# Fitting a minibinder to an HxlR-type helix-turn-helix protein

The starting design is an 85-residue helical minibinder, set against an HTH hxlR-type domain-containing protein from Bacteroidales.

Target: MTNKNVDPAYLACPIRQVISRFGDKWSMLVLYSLHNSETGVLRFSELHKHMTDCSQKMLSSTLKNLEQYNLIHREVYPVVPPRVEYSLTDTGKSLMPAISSLIDWANLHFDDVVTKQIL

Starting design: SDRQRSRRRLIFLQILFIMEEIRAAIREVERRGGEASQEAIREIREELRELFREVRRAISGRDIERAEALRPRLQALLRRLRAIQ

The binder's first helix runs from the target's Asn36 and Glu38, across Met28, Leu29, Tyr32 and Ile103, toward Ile118. Its second helix covers the target's Phe110 through Leu119. All structures and binding effects here are model predictions, not experimental findings.

Each round changes the binder and is judged against the working design, the best so far.

## Round 1

What do L13V and E21R do together?

Result: The variant ranks far lower and has no reliable pose. Binder Leu13 had rested against target Met28, Leu29, Tyr32 and Ile103, while Glu21 paired with target Lys25. Valine may fall short and arginine may repel the lysine; either could be responsible.

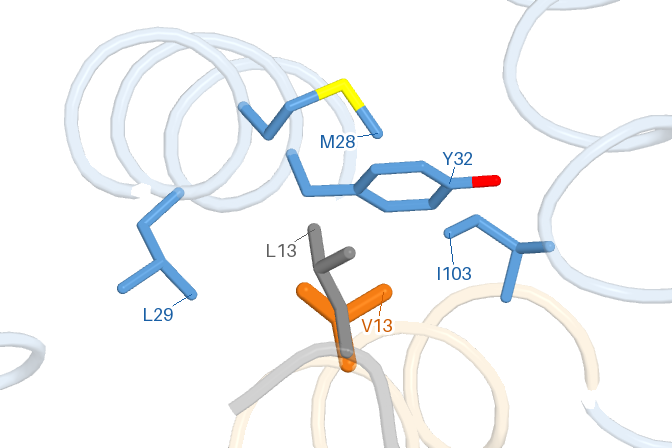
L13V near target Met28, Leu29, Tyr32 and Ile103, with the old side chain gray, the new orange and the target blue. In every panel, a dashed line is a polar contact in that particular model; the discussion ignores those that don't recur across predictions.

## Round 2

How does L10Q fare?

Result: Computed binding drops sharply, leaving the pose uncertain. Leucine lay against the target's Tyr32 and Asn36, and a polar amide probably covers the tyrosine ring poorly.

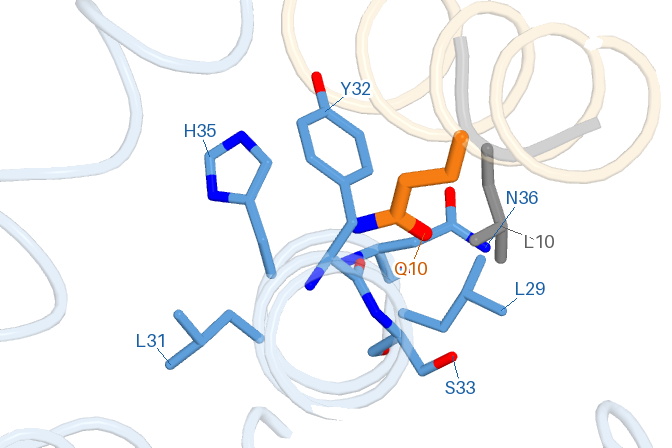
L10Q overlaid on the earlier pose, near target Tyr32 and Asn36.

## Round 3

What follows from L13F?

Result: It is predicted to impair binding severely. Phenylalanine touches the same target residues as leucine, but binder Phe17 loses target Met28. The ring may crowd a site that suits leucine's shape.

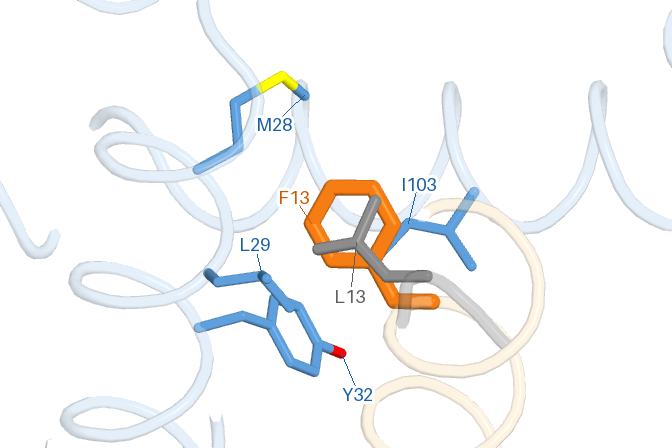
L13F among target Met28, Leu29, Tyr32 and Ile103.

## Round 4

What happens with R9M and R56I?

Result: The design ranks much worse, with no dependable placement. The arginines had formed salt bridges with target Asp104 and Asp111, respectively. Neutral replacements cannot, which plausibly matters, though their effects are inseparable here.

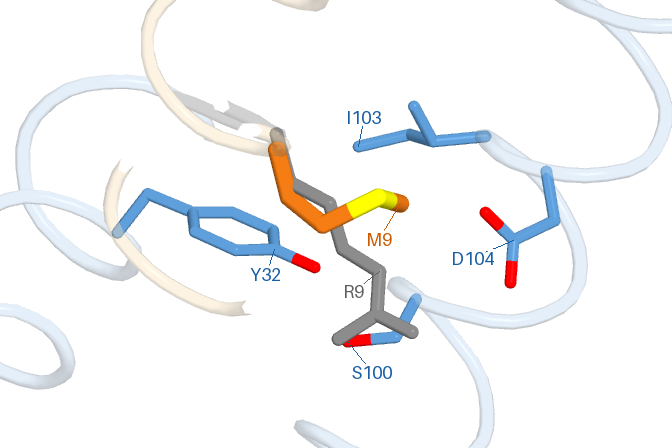
R9M beside target Tyr32, Ser100, Ile103 and Asp104.

## Round 5

How do R3M and L48F compare?

Result: The modelled interface deteriorates. Methionine still touches target Glu38 but gives up the salt bridge. Phe48 meets target Ile118, which leucine only grazed, while binder Leu13 loses target Tyr32. The added packing may not repay these losses.

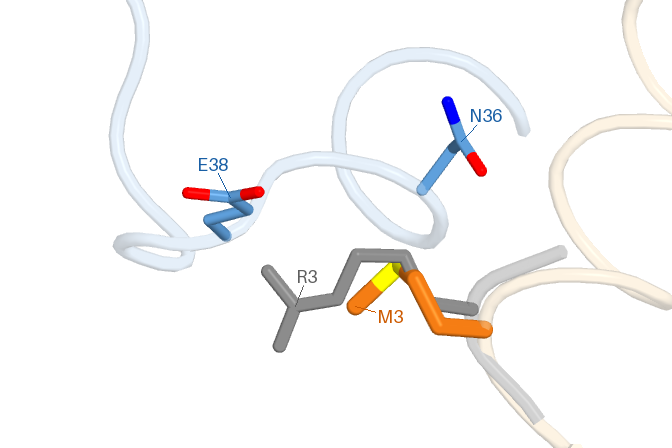
R3M near target Asn36 and Glu38.

## Round 6

What does L10F do?

Result: Computed binding goes up, and this becomes the working design. Phenylalanine keeps target Tyr32 and trades Asn36 for Ser33 and His50. A broad nonpolar ring probably covers this aromatic patch better than leucine or glutamine.

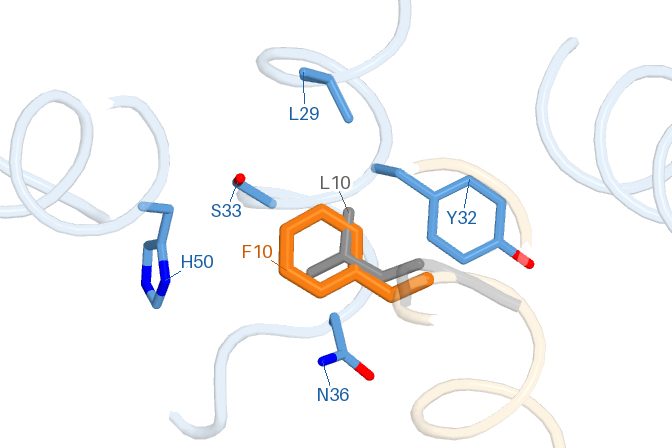
L10F near target Tyr32, Ser33, Asn36 and His50.

## Round 7

What is the effect of Q14M?

Result: It ranks lower. Both side chains only brush the target's Leu29 and His50, so the contacts offer no clear explanation.

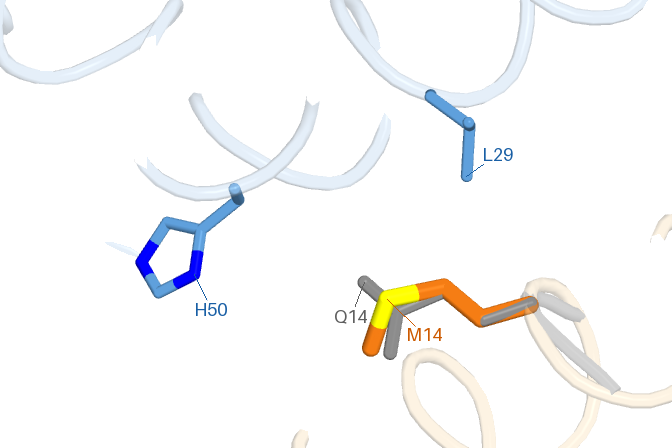
Q14M near target Leu29 and His50.

## Round 8

What comes of S6D with M19G?

Result: The pair is predicted to improve binding, and both changes carry forward. Serine hydrogen-bonded to target Asn36; aspartate bonds to Tyr32 and His35, with a backbone-mediated bond to Asn36.

Glycine gives up methionine's packing on target Phe110, Val114 and Ile118, but binder Phe52 gains Phe110 and Val114. The richer hydrogen bonding, the repacking or both could account for the gain.

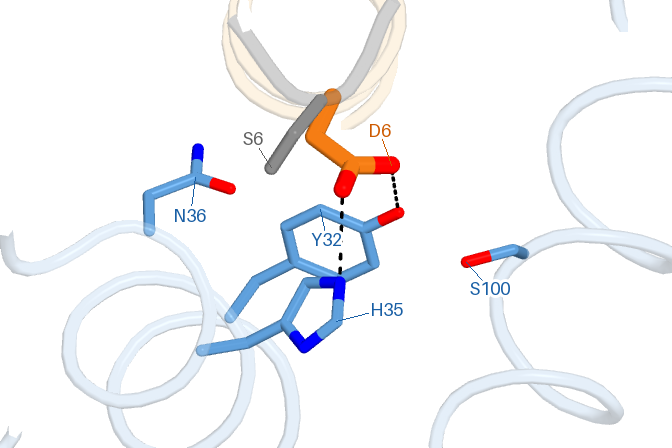
S6D beside target Tyr32, His35 and Asn36.

## Round 9

How do F10M and E21Y fare?

Result: The variant ranks far worse. Methionine keeps target Tyr32 and His50 and adds Ser33 and Asn36, but loses Leu29. Tyrosine ends an unfavorable approach to target Asp53 while sacrificing the Lys25 salt bridge. Losing either the ring or the charge could be costly.

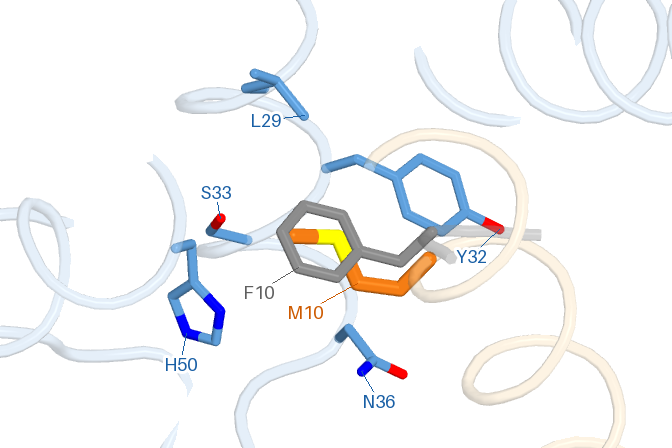
F10M near target Leu29, Tyr32, Asn36 and His50.

## Round 10

What do R9Q and R23G produce?

Result: Computed binding falls steeply. Glutamine hydrogen-bonds to target Tyr32, Ser100 and Asp104, and binder Arg5 takes over the Asp104 salt bridge. Glycine, however, surrenders most of Arg23's packing on target Gln117 and Ile118 and may loosen the helix. Neither change can be singled out.

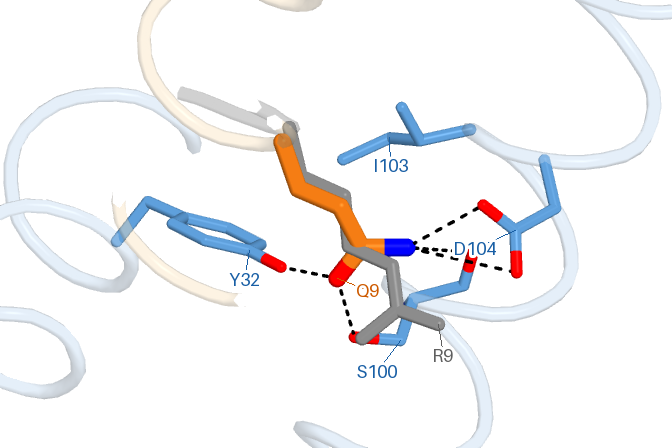
R9Q beside target Tyr32, Ser100 and Asp104.

## Round 11

What about R9L with F10Y?

Result: The modelled interface worsens. Leucine preserves arginine's packing, and binder Arg5 again pairs with target Asp104. Tyr10 hydrogen-bonds to target Ser33 but leaves His50, as does binder Gln14. Together, the new polar contacts apparently fail to replace the old arrangement.

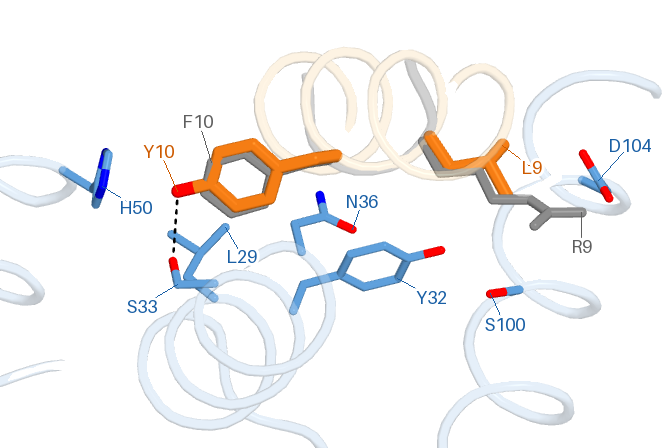
R9L and F10Y near target Tyr32, Ser33, His50 and Asp104.

## Round 12

How does F12V compare?

Result: The ranking barely moves, so the working design stands. Valine retains target Asn107 and adds Ile103, while binder Ile59 loses Asn107. This position seems not to need a ring.

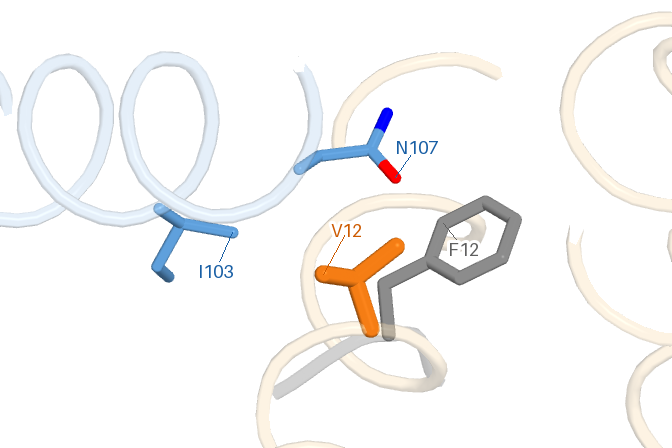
F12V beside target Ile103 and Asn107.

## Round 13

What happens with F12M and L13K?

Result: The variant ranks much lower, and its pose is unresolved. Phe12 had touched target Asn107; Leu13 lay among target Met28, Leu29 and Ile103. Burying lysine's charge there is the likelier problem, given position 12's tolerance of valine, but it is not tested alone.

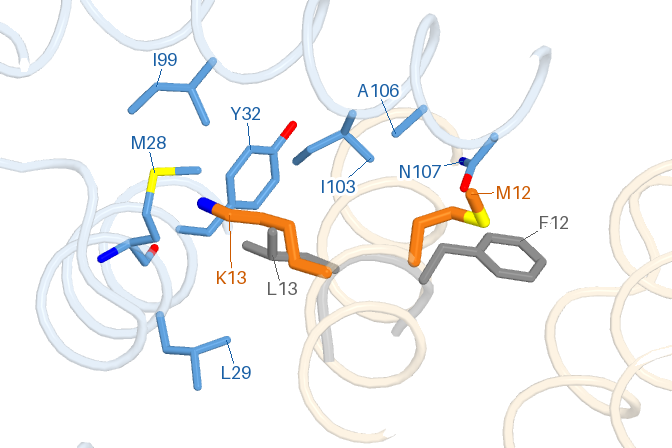
L13K and F12M overlaid on the earlier pose, near target Met28, Leu29, Ile103 and Asn107.

## Round 14

What follows from F17E and R49I?

Result: Predicted binding suffers greatly, and no convincing pose emerges. Phe17 had covered target Lys25 and Met28, and Arg49 lay along target Leu119. Glutamate may sit badly against methionine and near target Asp24, though the shorter isoleucine could also contribute.

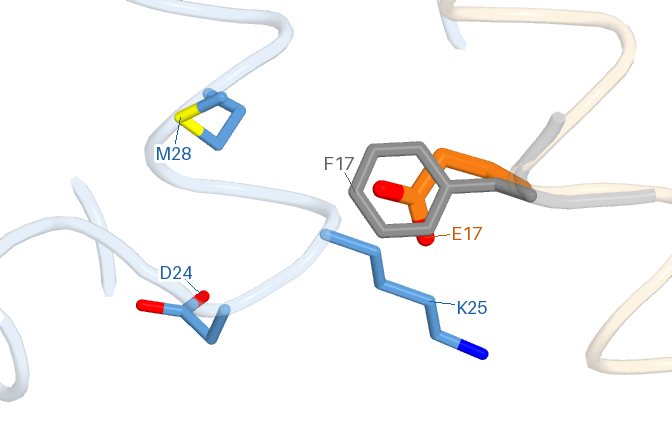
F17E near target Asp24, Lys25 and Met28.

## Round 15

What do R23H and F52T do?

Result: The modelled interface deteriorates markedly. Histidine keeps target Ile118 and bonds to the Gln117 backbone. Phe52 had spanned target Phe110, Val114, Thr115, Ile118 and Leu119, whereas threonine reaches only Leu119. That lost nonpolar cover is the likelier cause, though histidine may share in it.

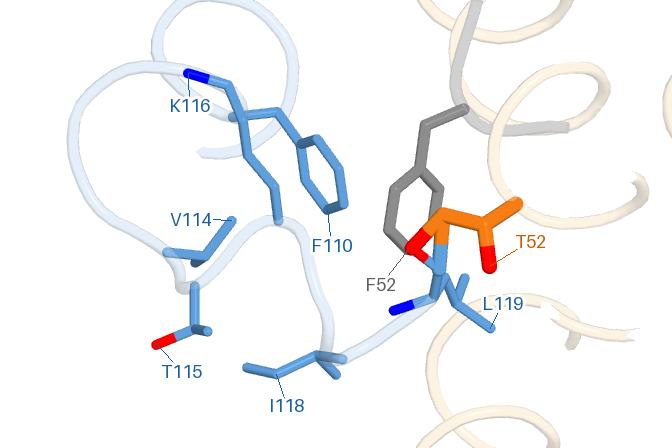
F52T near target Phe110, Val114, Ile118 and Leu119.

## Round 16

How do R45K and P72E fare?

Result: The pair ranks higher and enters the working design. Lysine keeps target Leu119 but drops arginine's hydrogen bond to the Ile118 backbone, and binder Leu48 gains Leu119. Position 72 has no lasting target contact either way. Replacing proline might steady the binder's third helix, but the contacts leave the gain unexplained.

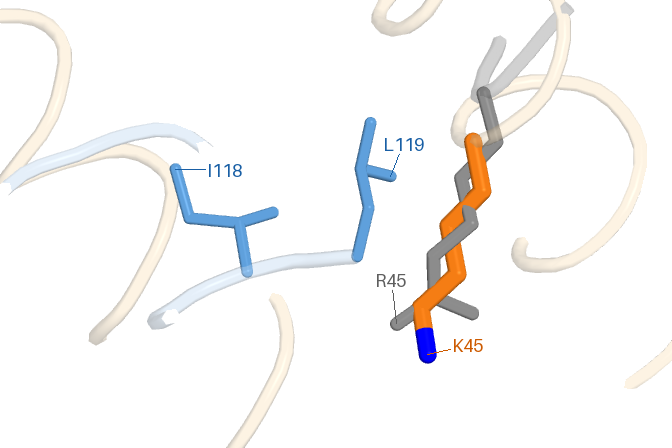
R45K beside target Ile118 and Leu119.

## Round 17

What is the effect of R7K and F12L?

Result: Computed binding is essentially unchanged, and neither change is kept. Lysine, like arginine, only skims target Asn36. Leucine keeps target Asn107 and adds Ile103 and Phe110, perhaps offset by binder Phe52 and Ile59 losing target Leu119 and Asn107, respectively.

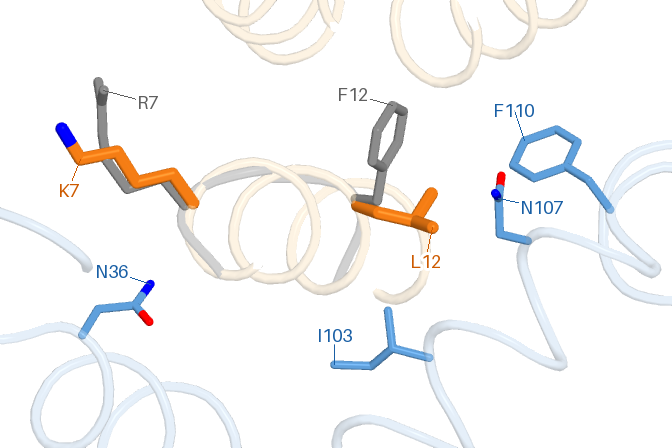
F12L and R7K near target Asn36, Ile103, Asn107 and Phe110.

## The final design

The best design comes from round 16 and carries S6D, L10F, M19G, R45K and P72E. It ranks far higher than the start, with a confidently predicted interface.

Final design: SDRQRDRRRFIFLQILFIGEEIRAAIREVERRGGEASQEAIREIKEELRELFREVRRAISGRDIERAEALRERLQALLRRLRAIQ

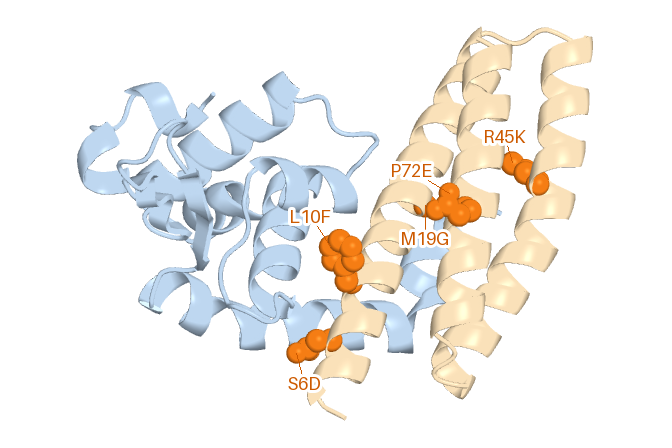
The final complex, with the target pale blue, the binder pale orange and side chains that differ from the start as orange spheres.

## What this target wants

The predictions favor a nonpolar center on the binder's first helix: leucine at 13 against target Met28, Leu29 and Ile103, and phenylalanine at 10 against target Tyr32 and His50. Single changes support both. Paired changes suggest also keeping Phe17 over target Met28 and Phe52 across the target's Phe110 to Leu119 surface.

Around this center, the favored design places binder Asp6 by target Tyr32 and His35, Arg9 by Asp104, Glu21 by Lys25, Arg56 by Asp111 and Arg23 along Gln117 and Ile118, although none is tested alone. Position 12 accepts smaller nonpolar side chains.

The predictions argue against glutamine at 10, phenylalanine at 13 and methionine at 14 and, less directly, against burying charges or removing salt bridges. Extra contacts alone do not ensure better predicted binding.